Engineer: A lone arginine sits on a strand in a binding site otherwise made of helices and loops and rich in leucine. It belongs to our target, an HTH luxR-type domain-containing protein from Actinomycetes.

The target sequence is: MIHGEKISRRTDRVRVAVHAPDLLAGLGTTSILGADERLDVLSDADLGAAEVVVTVGDSIGDGVFAFLRQVRAASSLPAPPRCVIVTDHFPVQVLMTAIECGMAALLPRRDLDGEHLVRTILAVSQGAGALPPRLQGSLLSQLERIQEDLLVPNGLALSGLSDREREVLRLLADGHGTEEIAAKLAYSESTVKNVLHRVMSRYGLHNRTHAVAFALRTGSI

The starting design, a minibinder of 65 residues, is: SMLEKLERIIIQLISIITKALRSGKVSEKLAKKLRKTLKFLRMLLKFVRRFVVGDRMQRAEMKIP

This is the structural model for those sequences.
């Protein structure tokens, strides 16, 4: 049924809305997507039928999110449209807004080719998502900054304390001396002192009181 | 994968911050900062998990020749 293929392509075509603040990027994107028979690039009059929204820009600004909300508000479809964002600059600060507006994929602009964009749009229309390596790296860096800027200065870093080290520090926090700790844990007193020495040396701690405070602040005990 | 690594790190940070808040041993100034960070991390975890689910659905479809 070859003629049914043409009818099916019109019926099965993914309806796409394109937003690009830069005129040349918008025309280029529309030209690329419009050339593919699997896609139906919508005019501004038909935004309510959009299954996927594609935004292309150097950065993400308020205009992008306003457009995404406009398309979602106008949507006549049972499911809200999903968004493919194409940009090289995606600050973590806008992440929640993008999620709320239906972001399902983020693509770098500098590495983009038309076939990759089309494949991503088709995948997103089928319920898939894509989180690019650059955003994953940005998120990892943000998590590292939380550790360095908030947790470490307050003694709450991800701890490398062993079970032995934690148990010794817990008993110190309870007011036990090294002899008592050794007896309770079935270690030699020299083993307990060595454990404490290694912890204090590793973290630059000056005395046992400092080591106990450190362990409490890190949540290690 | 990197998505799984992000998920694990976020869970670990949530655990550390939650334990610190429950301890009662942090100042109220620090506690306010920790609660804001915790809210952010919980939202981020929910988001990252959606991409893990989406990846599994896409891979299942791609396994069909």
């Amino acid at each position: 049924m070859i003629h049914g293929e043409k009818i099916s392509r019109r019926t099965d075509r993914v309806r796409v809305a394109v937003h690009a603040p830069d005129l040349l990027a918008g025309l280029g994107t529309t030209s690329i997507l419009g050339a593919d028979e699997r896609l139906d690039v919508l005019s501004d009059a038909d935004l309510g039928a959009a299954e996927v929204v594609v935004t292309v820009g150097d950065s993400i600004g308020d205009g992008v999110f306003a457009f995404l909300r406009q398309v979602r508000a106008a949507s006549s479809l049972p499911a809200p449209p999903r968004c493919v964002i194409v940009t090289d600059h995606f600050p973590v600060q806008v992440l929640m807004t993008a999620i709320e507006c239906g972001m399902a994929a983020l693509l770098p602009r500098r590495d983009l080719d038309g076939e990759h964009l089309v494949r991503t749009i088709l995948a997103v229309s089928q319920g898939a998502g894509a989180l690019p390596p650059r955003l994953q790296g940005s998120l990892l860096s943000q998590l590292e900054r939380i550790q360095e800027d908030l947790l470490v200065p307050n003694g709450l870093a991800l701890s490398g304390l062993s079970d032995r080290e934690r148990e010794v520090l817990r008993l110190l926090a309870d007011g036990h001396g090294t002899e008592e700790i050794a007896a309770k844990l079935a270690y030699s007193e020299s083993t307990v002192k060595n454990v404490l020495h290694r912890v204090m040396s590793r973290y630059g701690l000056h005395n046992r009181t400092h080591a106990v405070a450190f362990a409490l602040r890190t949540g290690s005990i | 994968s990197m998505l799984e690594k992000l998920e694990r790190i976020i869970i670990q940070l949530i655990s550390i911050i939650t334990k610190a808040l429950r301890s009662g041993k942090v100042s109220e100034k620090l506690a306010k900062k920790l609660r804001k960070t915790l809210k952010f991390l919980r939202m981020l975890l929910k988001f990252v998990r959606r991409f893990v689910v989406g990846d599994r659905m896409q891979r299942a479809e791609m396994k069909i020749p």

Analyst: The structures, and every verdict on whether an edit strengthens binding, weakens it or leaves it alone, are computed rather than measured. The binder meets the target with two helices. The first runs along target residues from Leu131 to Leu158. The second comes back past the target's Leu150 and Ile146 toward Met96, Ile99 and the loop around Gly129.

Engineer: In the binder's second helix, Met43 rests against the target's Met96. What does M43F do?

Analyst: Predicted affinity is about the same, so the starting design remains the parent sequence. Phe43 touches Met96 and also reaches the target's Glu100, but that extra contact seems to be worth little.

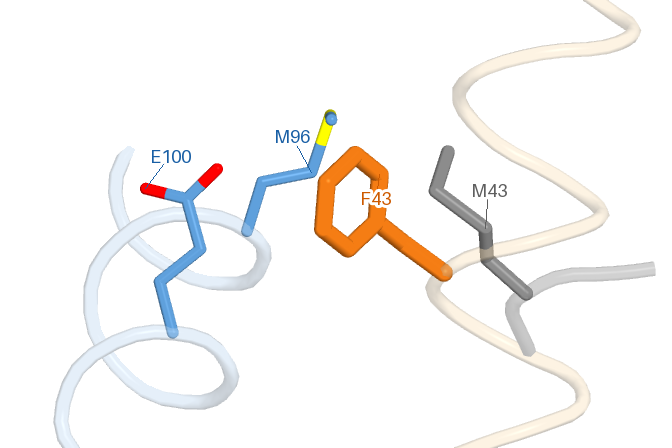
M43F beside target Met96 and Glu100, with the old side chain in gray, the new one in orange and target residues in blue. In every panel, a dashed line is a polar contact in that particular model; the text goes by what most predictions agree on, which may be fewer bonds.

Engineer: Near the start of the first helix, binder Leu3 contacts the target's Leu131 and Gln136. How does L3P fare?

Analyst: Computed binding goes up, and this mutant becomes the parent sequence. Pro3 only grazes Gln136, so its own contacts don't explain the gain. Elsewhere, binder Arg50 now meets the target's Ala104 and forms a backbone-to-backbone hydrogen bond with Gly129, although it also lies near the like charge of target Arg82. Proline is usually tolerated in a helix's first turn, and here it may let the binder settle differently against the target loop.

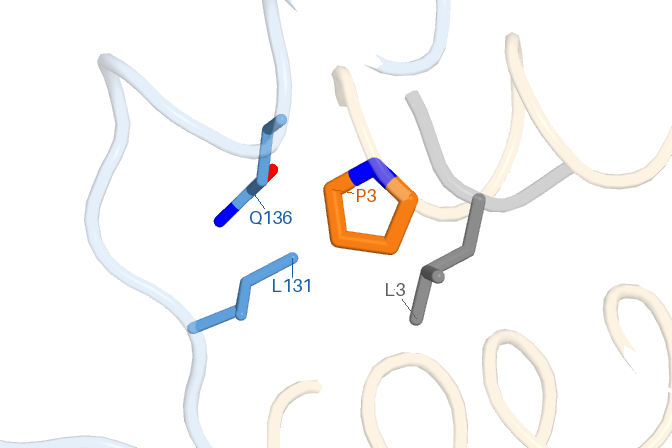
L3P with target Leu131 and Gln136.

Engineer: Phe51, in the binder's second helix, lies on that loop at Gly129, Ala130 and Leu131. What about F51W?

Analyst: There is no real change in computed binding, and Phe51 stays. Tryptophan keeps Gly129 and Leu131 but trades Ala130 for the target's Gln136. Meanwhile, binder Lys5 loses target Leu140, and binder Leu6 loses Gln136. The larger ring appears to redistribute contacts without a net benefit.

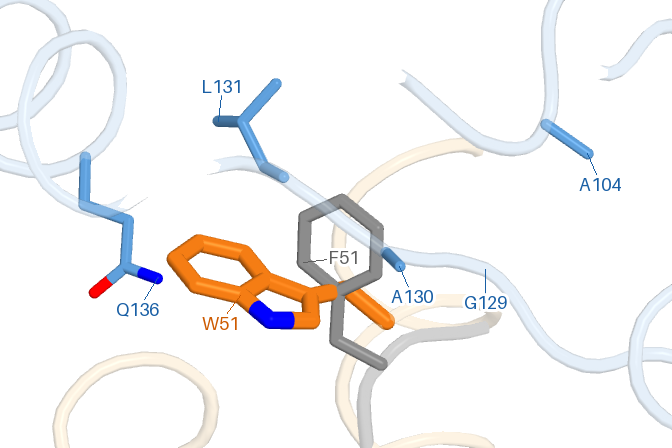
F51W among target Ala104, Gly129, Ala130, Leu131 and Gln136.

Engineer: And F51L, replacing the same ring on the same loop?

Analyst: That mutant is predicted to bind better, so the parent sequence now carries L3P/F51L. Leu51 touches the same loop residues as phenylalanine did. Binder Val53 picks up the target's Gly127, while binder Phe40 loses the target's Gln142. A plausible reading is that a smaller, nonaromatic side chain fits this loop more comfortably than either ring and lets the neighboring part of the helix approach.

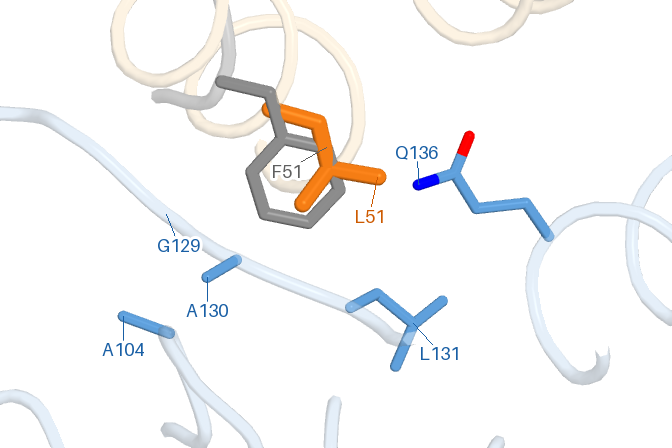
F51L among target Ala104, Gly129, Ala130, Leu131 and Gln136.

Engineer: Earlier in the second helix, binder Lys33 leans on the target's Leu150. What happens with K33I?

Analyst: Predicted affinity holds steady, and the edit is not kept. Ile33 also contacts Leu150. The hydrocarbon stretch of lysine probably already supplies the nonpolar surface that this leucine can use.

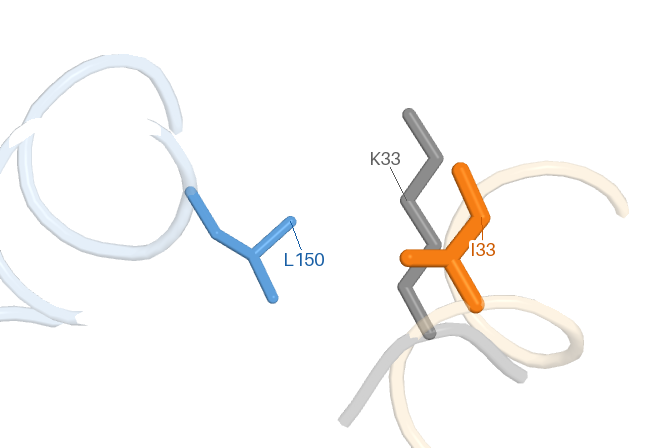
K33I next to target Leu150.

Engineer: Binder Phe40, in the middle of that helix, now touches the target's Met96 and Ile146. How does F40K compare?

Analyst: It comes out level with the parent sequence in computed binding, so phenylalanine remains. Lys40 holds on to Met96 but loses Ile146. Since a flexible, charged residue can stand in, the position is probably not tightly buried.

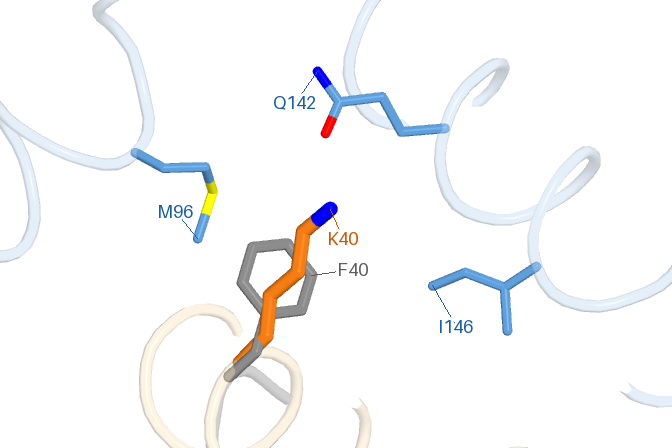
F40K with target Met96, Gln142 and Ile146.

Engineer: What if the ring between Met96 and Ile146 becomes leucine, with F40L?

Analyst: Predicted affinity is essentially unchanged, and so the parent sequence stands. Leu40 keeps only Met96, and binder Leu44 loses its contact with the target's Leu139. The lost contacts carry no evident cost, perhaps because the rest of this long interface is enough to hold the helix.

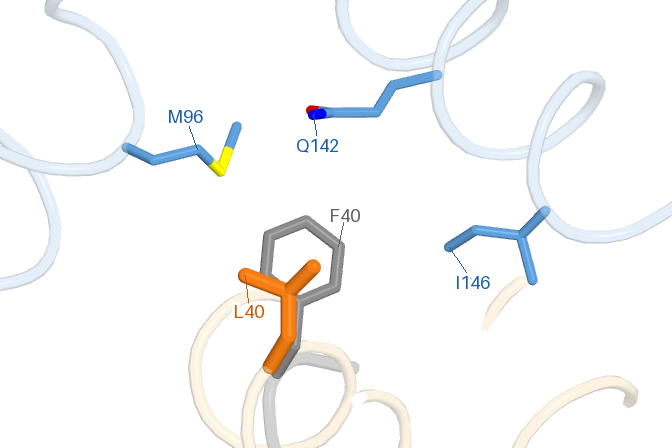
F40L with target Met96, Gln142 and Ile146.

Engineer: In the first helix, binder Ile9 sits against the target's Leu143. What is the result of I9V?

Analyst: The edit is computed to be neutral and is not carried forward. Valine is one carbon smaller but still reaches Leu143, which suggests that either branched side chain covers this spot adequately.

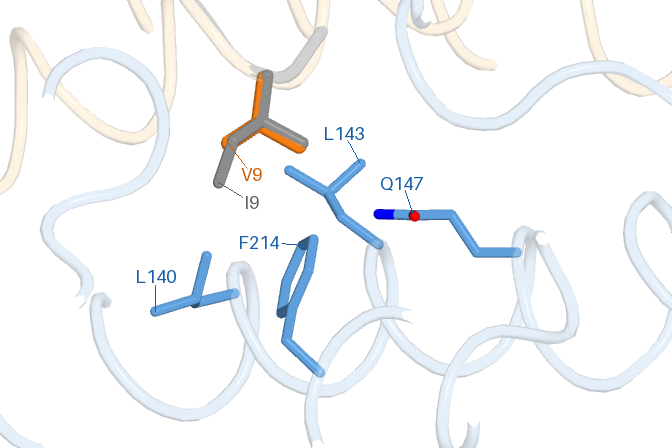
I9V near target Leu140, Leu143, Gln147 and Phe214.

Engineer: In the current parent sequence, binder Met43 contacts the target's Ile99 and Glu100. What does M43L give?

Analyst: Computed binding stays about where it was, and methionine is retained. Leu43 keeps both contacts and adds the target's Met96. Leucine and methionine are nonpolar and similar in size, so they likely do much the same job on this target helix.

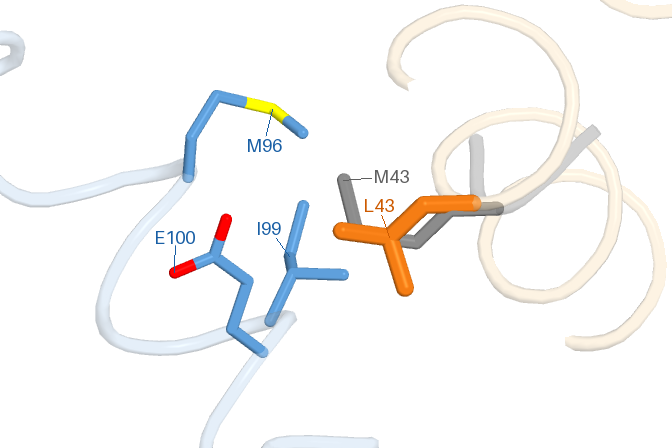
M43L beside target Met96, Ile99 and Glu100.

Engineer: F40Y adds a hydroxyl to the binder ring that touches target Met96 and Ile146. How does that turn out?

Analyst: The mutant is predicted to bind about as well as the parent sequence, which stays in place. Tyr40 preserves both contacts and makes a hydrogen bond to the target's Gln142, while binder Met43 gains Met96. A hydrogen bond near solvent often just replaces one to water, which may be why it adds nothing clear.

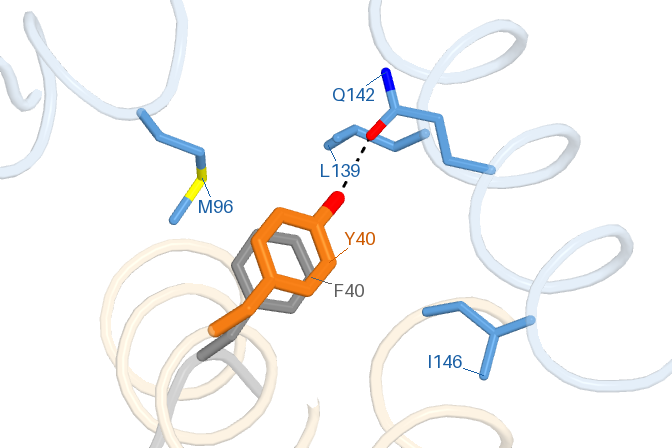
F40Y with target Met96, Leu139, Gln142 and Ile146.

Engineer: What about M43F on the L3P/F51L background, where binder Met43 lies against target Ile99 and Glu100?

Analyst: As on the starting design, predicted affinity hardly moves, and the edit is left out. Phe43 touches the same residues as methionine. The ring apparently finds no further useful surface.

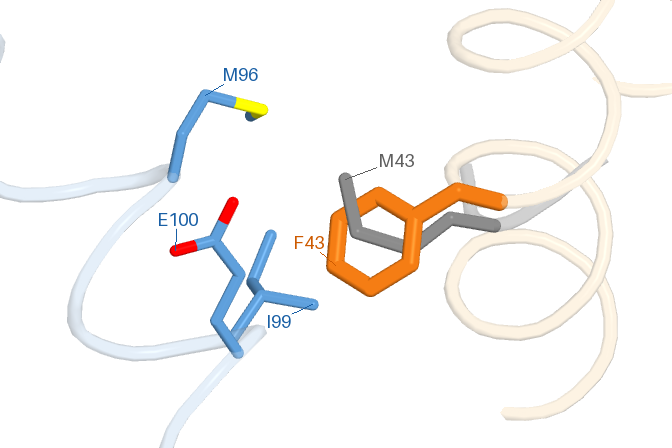
M43F beside target Met96, Ile99 and Glu100.

Engineer: And M43V, which shortens the side chain reaching Ile99 and Glu100?

Analyst: Computed binding is comparable, so Met43 stays. Val43 gives up both of those target residues and touches Met96 instead. With valine, leucine, phenylalanine and methionine all behaving alike, this looks like a forgiving patch that accepts nonpolar side chains of many shapes.

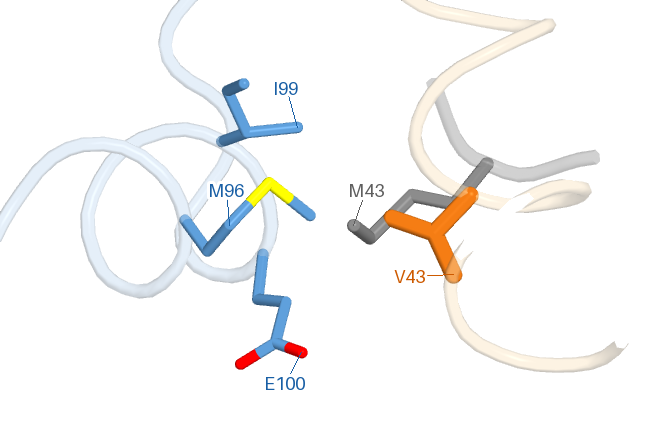
M43V beside target Met96, Ile99 and Glu100.

Engineer: Binder Pro3 now rests on the target's Gln136. What does P3Y do?

Analyst: Predicted affinity falls, and proline is kept. Tyr3 contacts Gln136 and forms hydrogen bonds to it and to the backbone of target Leu131. However, binder Met2 and Lys5 both lose the target's Leu140. The bulky ring may shift the start of the helix away from that leucine. This would fit with proline also outdoing the larger Leu3, though proline's rigid backbone could matter as much as its size.

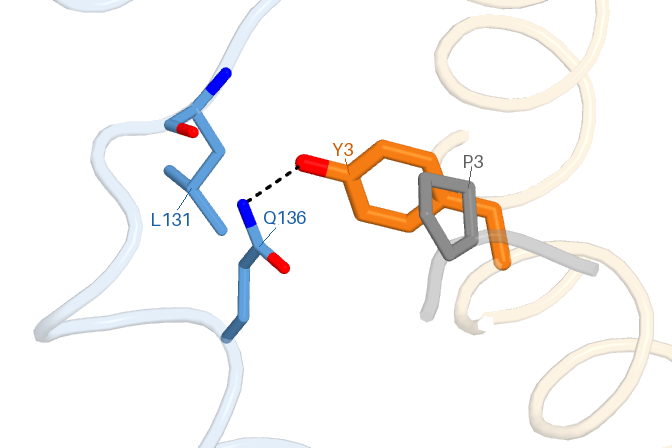
P3Y with target Leu131 and Gln136.

Engineer: Late in the second helix, binder Gly54 only brushes the target's Ala128 and Gly129. What comes of G54Y?

Analyst: It makes no appreciable difference to computed binding, so glycine remains. Tyr54 lies against the target's Ala123, Ala128 and Gly129, and binder Leu51 gains target Gln136. The added contacts don't account for the flat result, though the cost of holding a large side chain still might offset them.

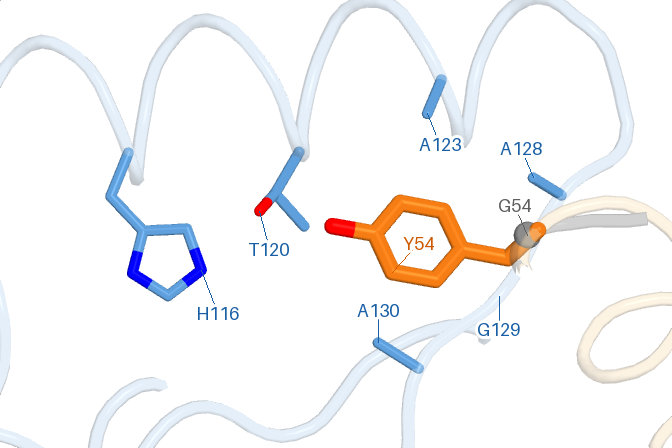
G54Y near target His116, Thr120, Ala123, Ala128, Gly129 and Ala130.

Engineer: Binder Arg49, in the same helix, has no lasting contact with the target. How does R49K do?

Analyst: Predicted affinity is neither clearly higher nor lower, and the parent sequence keeps arginine. Lys49 finds no regular partner either. Exchanging one positive residue for another off the contact surface probably changes little for the target.

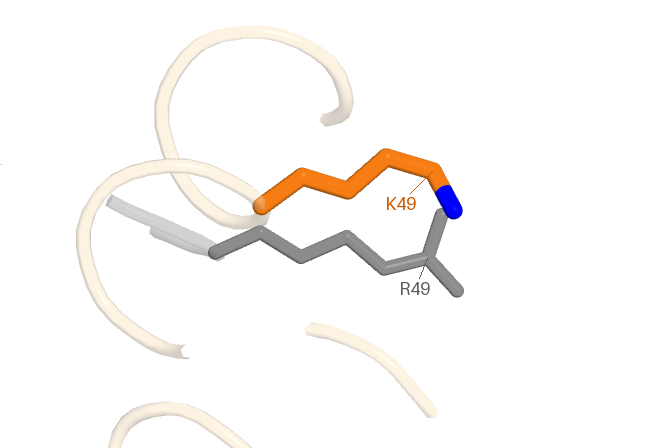
R49K on the binder, with no target residue near enough to be drawn.

Engineer: Binder Arg8, in the first helix, also lacks a consistent partner on the target. What about R8A?

Analyst: Computed binding is much the same, and the edit is not adopted. Ala8 does not engage the target, although binder Phe40 regains the target's Gln142. Neither the length nor the charge of Arg8 appears important to the interface.

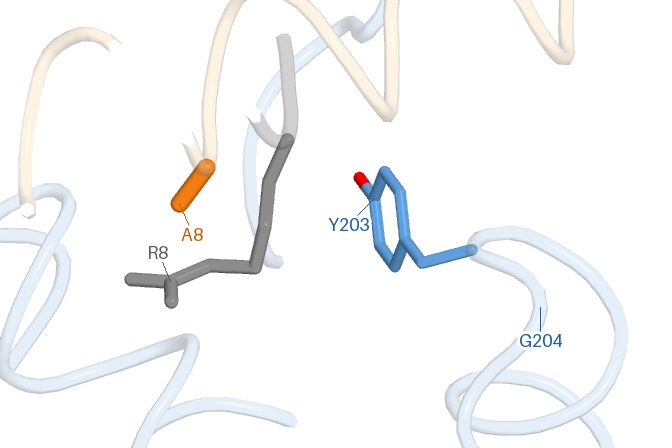
R8A with target Tyr203 and Gly204.

Engineer: Which design is best overall?

Analyst: The L3P/F51L mutant. It is predicted to bind far better than the starting design, and its interface is modelled with confidence.

Its sequence is: SMPEKLERIIIQLISIITKALRSGKVSEKLAKKLRKTLKFLRMLLKFVRRLVVGDRMQRAEMKIP

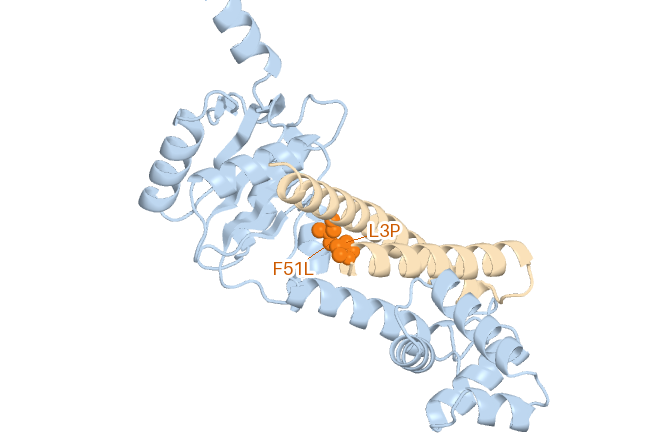
The whole final complex, with the target in pale blue, the binder in pale orange and the side chains changed by L3P/F51L as orange spheres.

Engineer: So what does this target want from a binder?

Analyst: The predictions favor a long nonpolar face spread over two helices. On the first, binder Leu6, Ile9, Ile10 and Leu13 cover the target's Leu139, Leu140 and Leu143, while binder Ile16, Ile17 and Ala20 meet Leu151, Leu156 and Leu158. On the second, binder Leu34 and Thr37 lie on target Leu150, and binder Leu44 and Phe47 cover the patch around Met96, Ile99, Leu131 and Leu139. Binder Arg50 adds hydrogen bonds to the target backbone at Val124, Ala128 and Gly129, despite the nearby Arg82. Of these binder positions only Ile9 is varied, so their importance is inferred from the structure.

The clearest predicted preferences lie beside the target's Gly129 loop and Gln136: proline over leucine or tyrosine at binder position 3, and leucine over phenylalanine or tryptophan at position 51. Binder positions 8, 9, 33, 40, 43, 49 and 54 tolerate the substitutions tried without benefiting from them. The predictions therefore favor keeping the nonpolar face, avoiding aromatic bulk at positions 3 and 51, and judging any new contact or hydrogen bond by what it displaces elsewhere.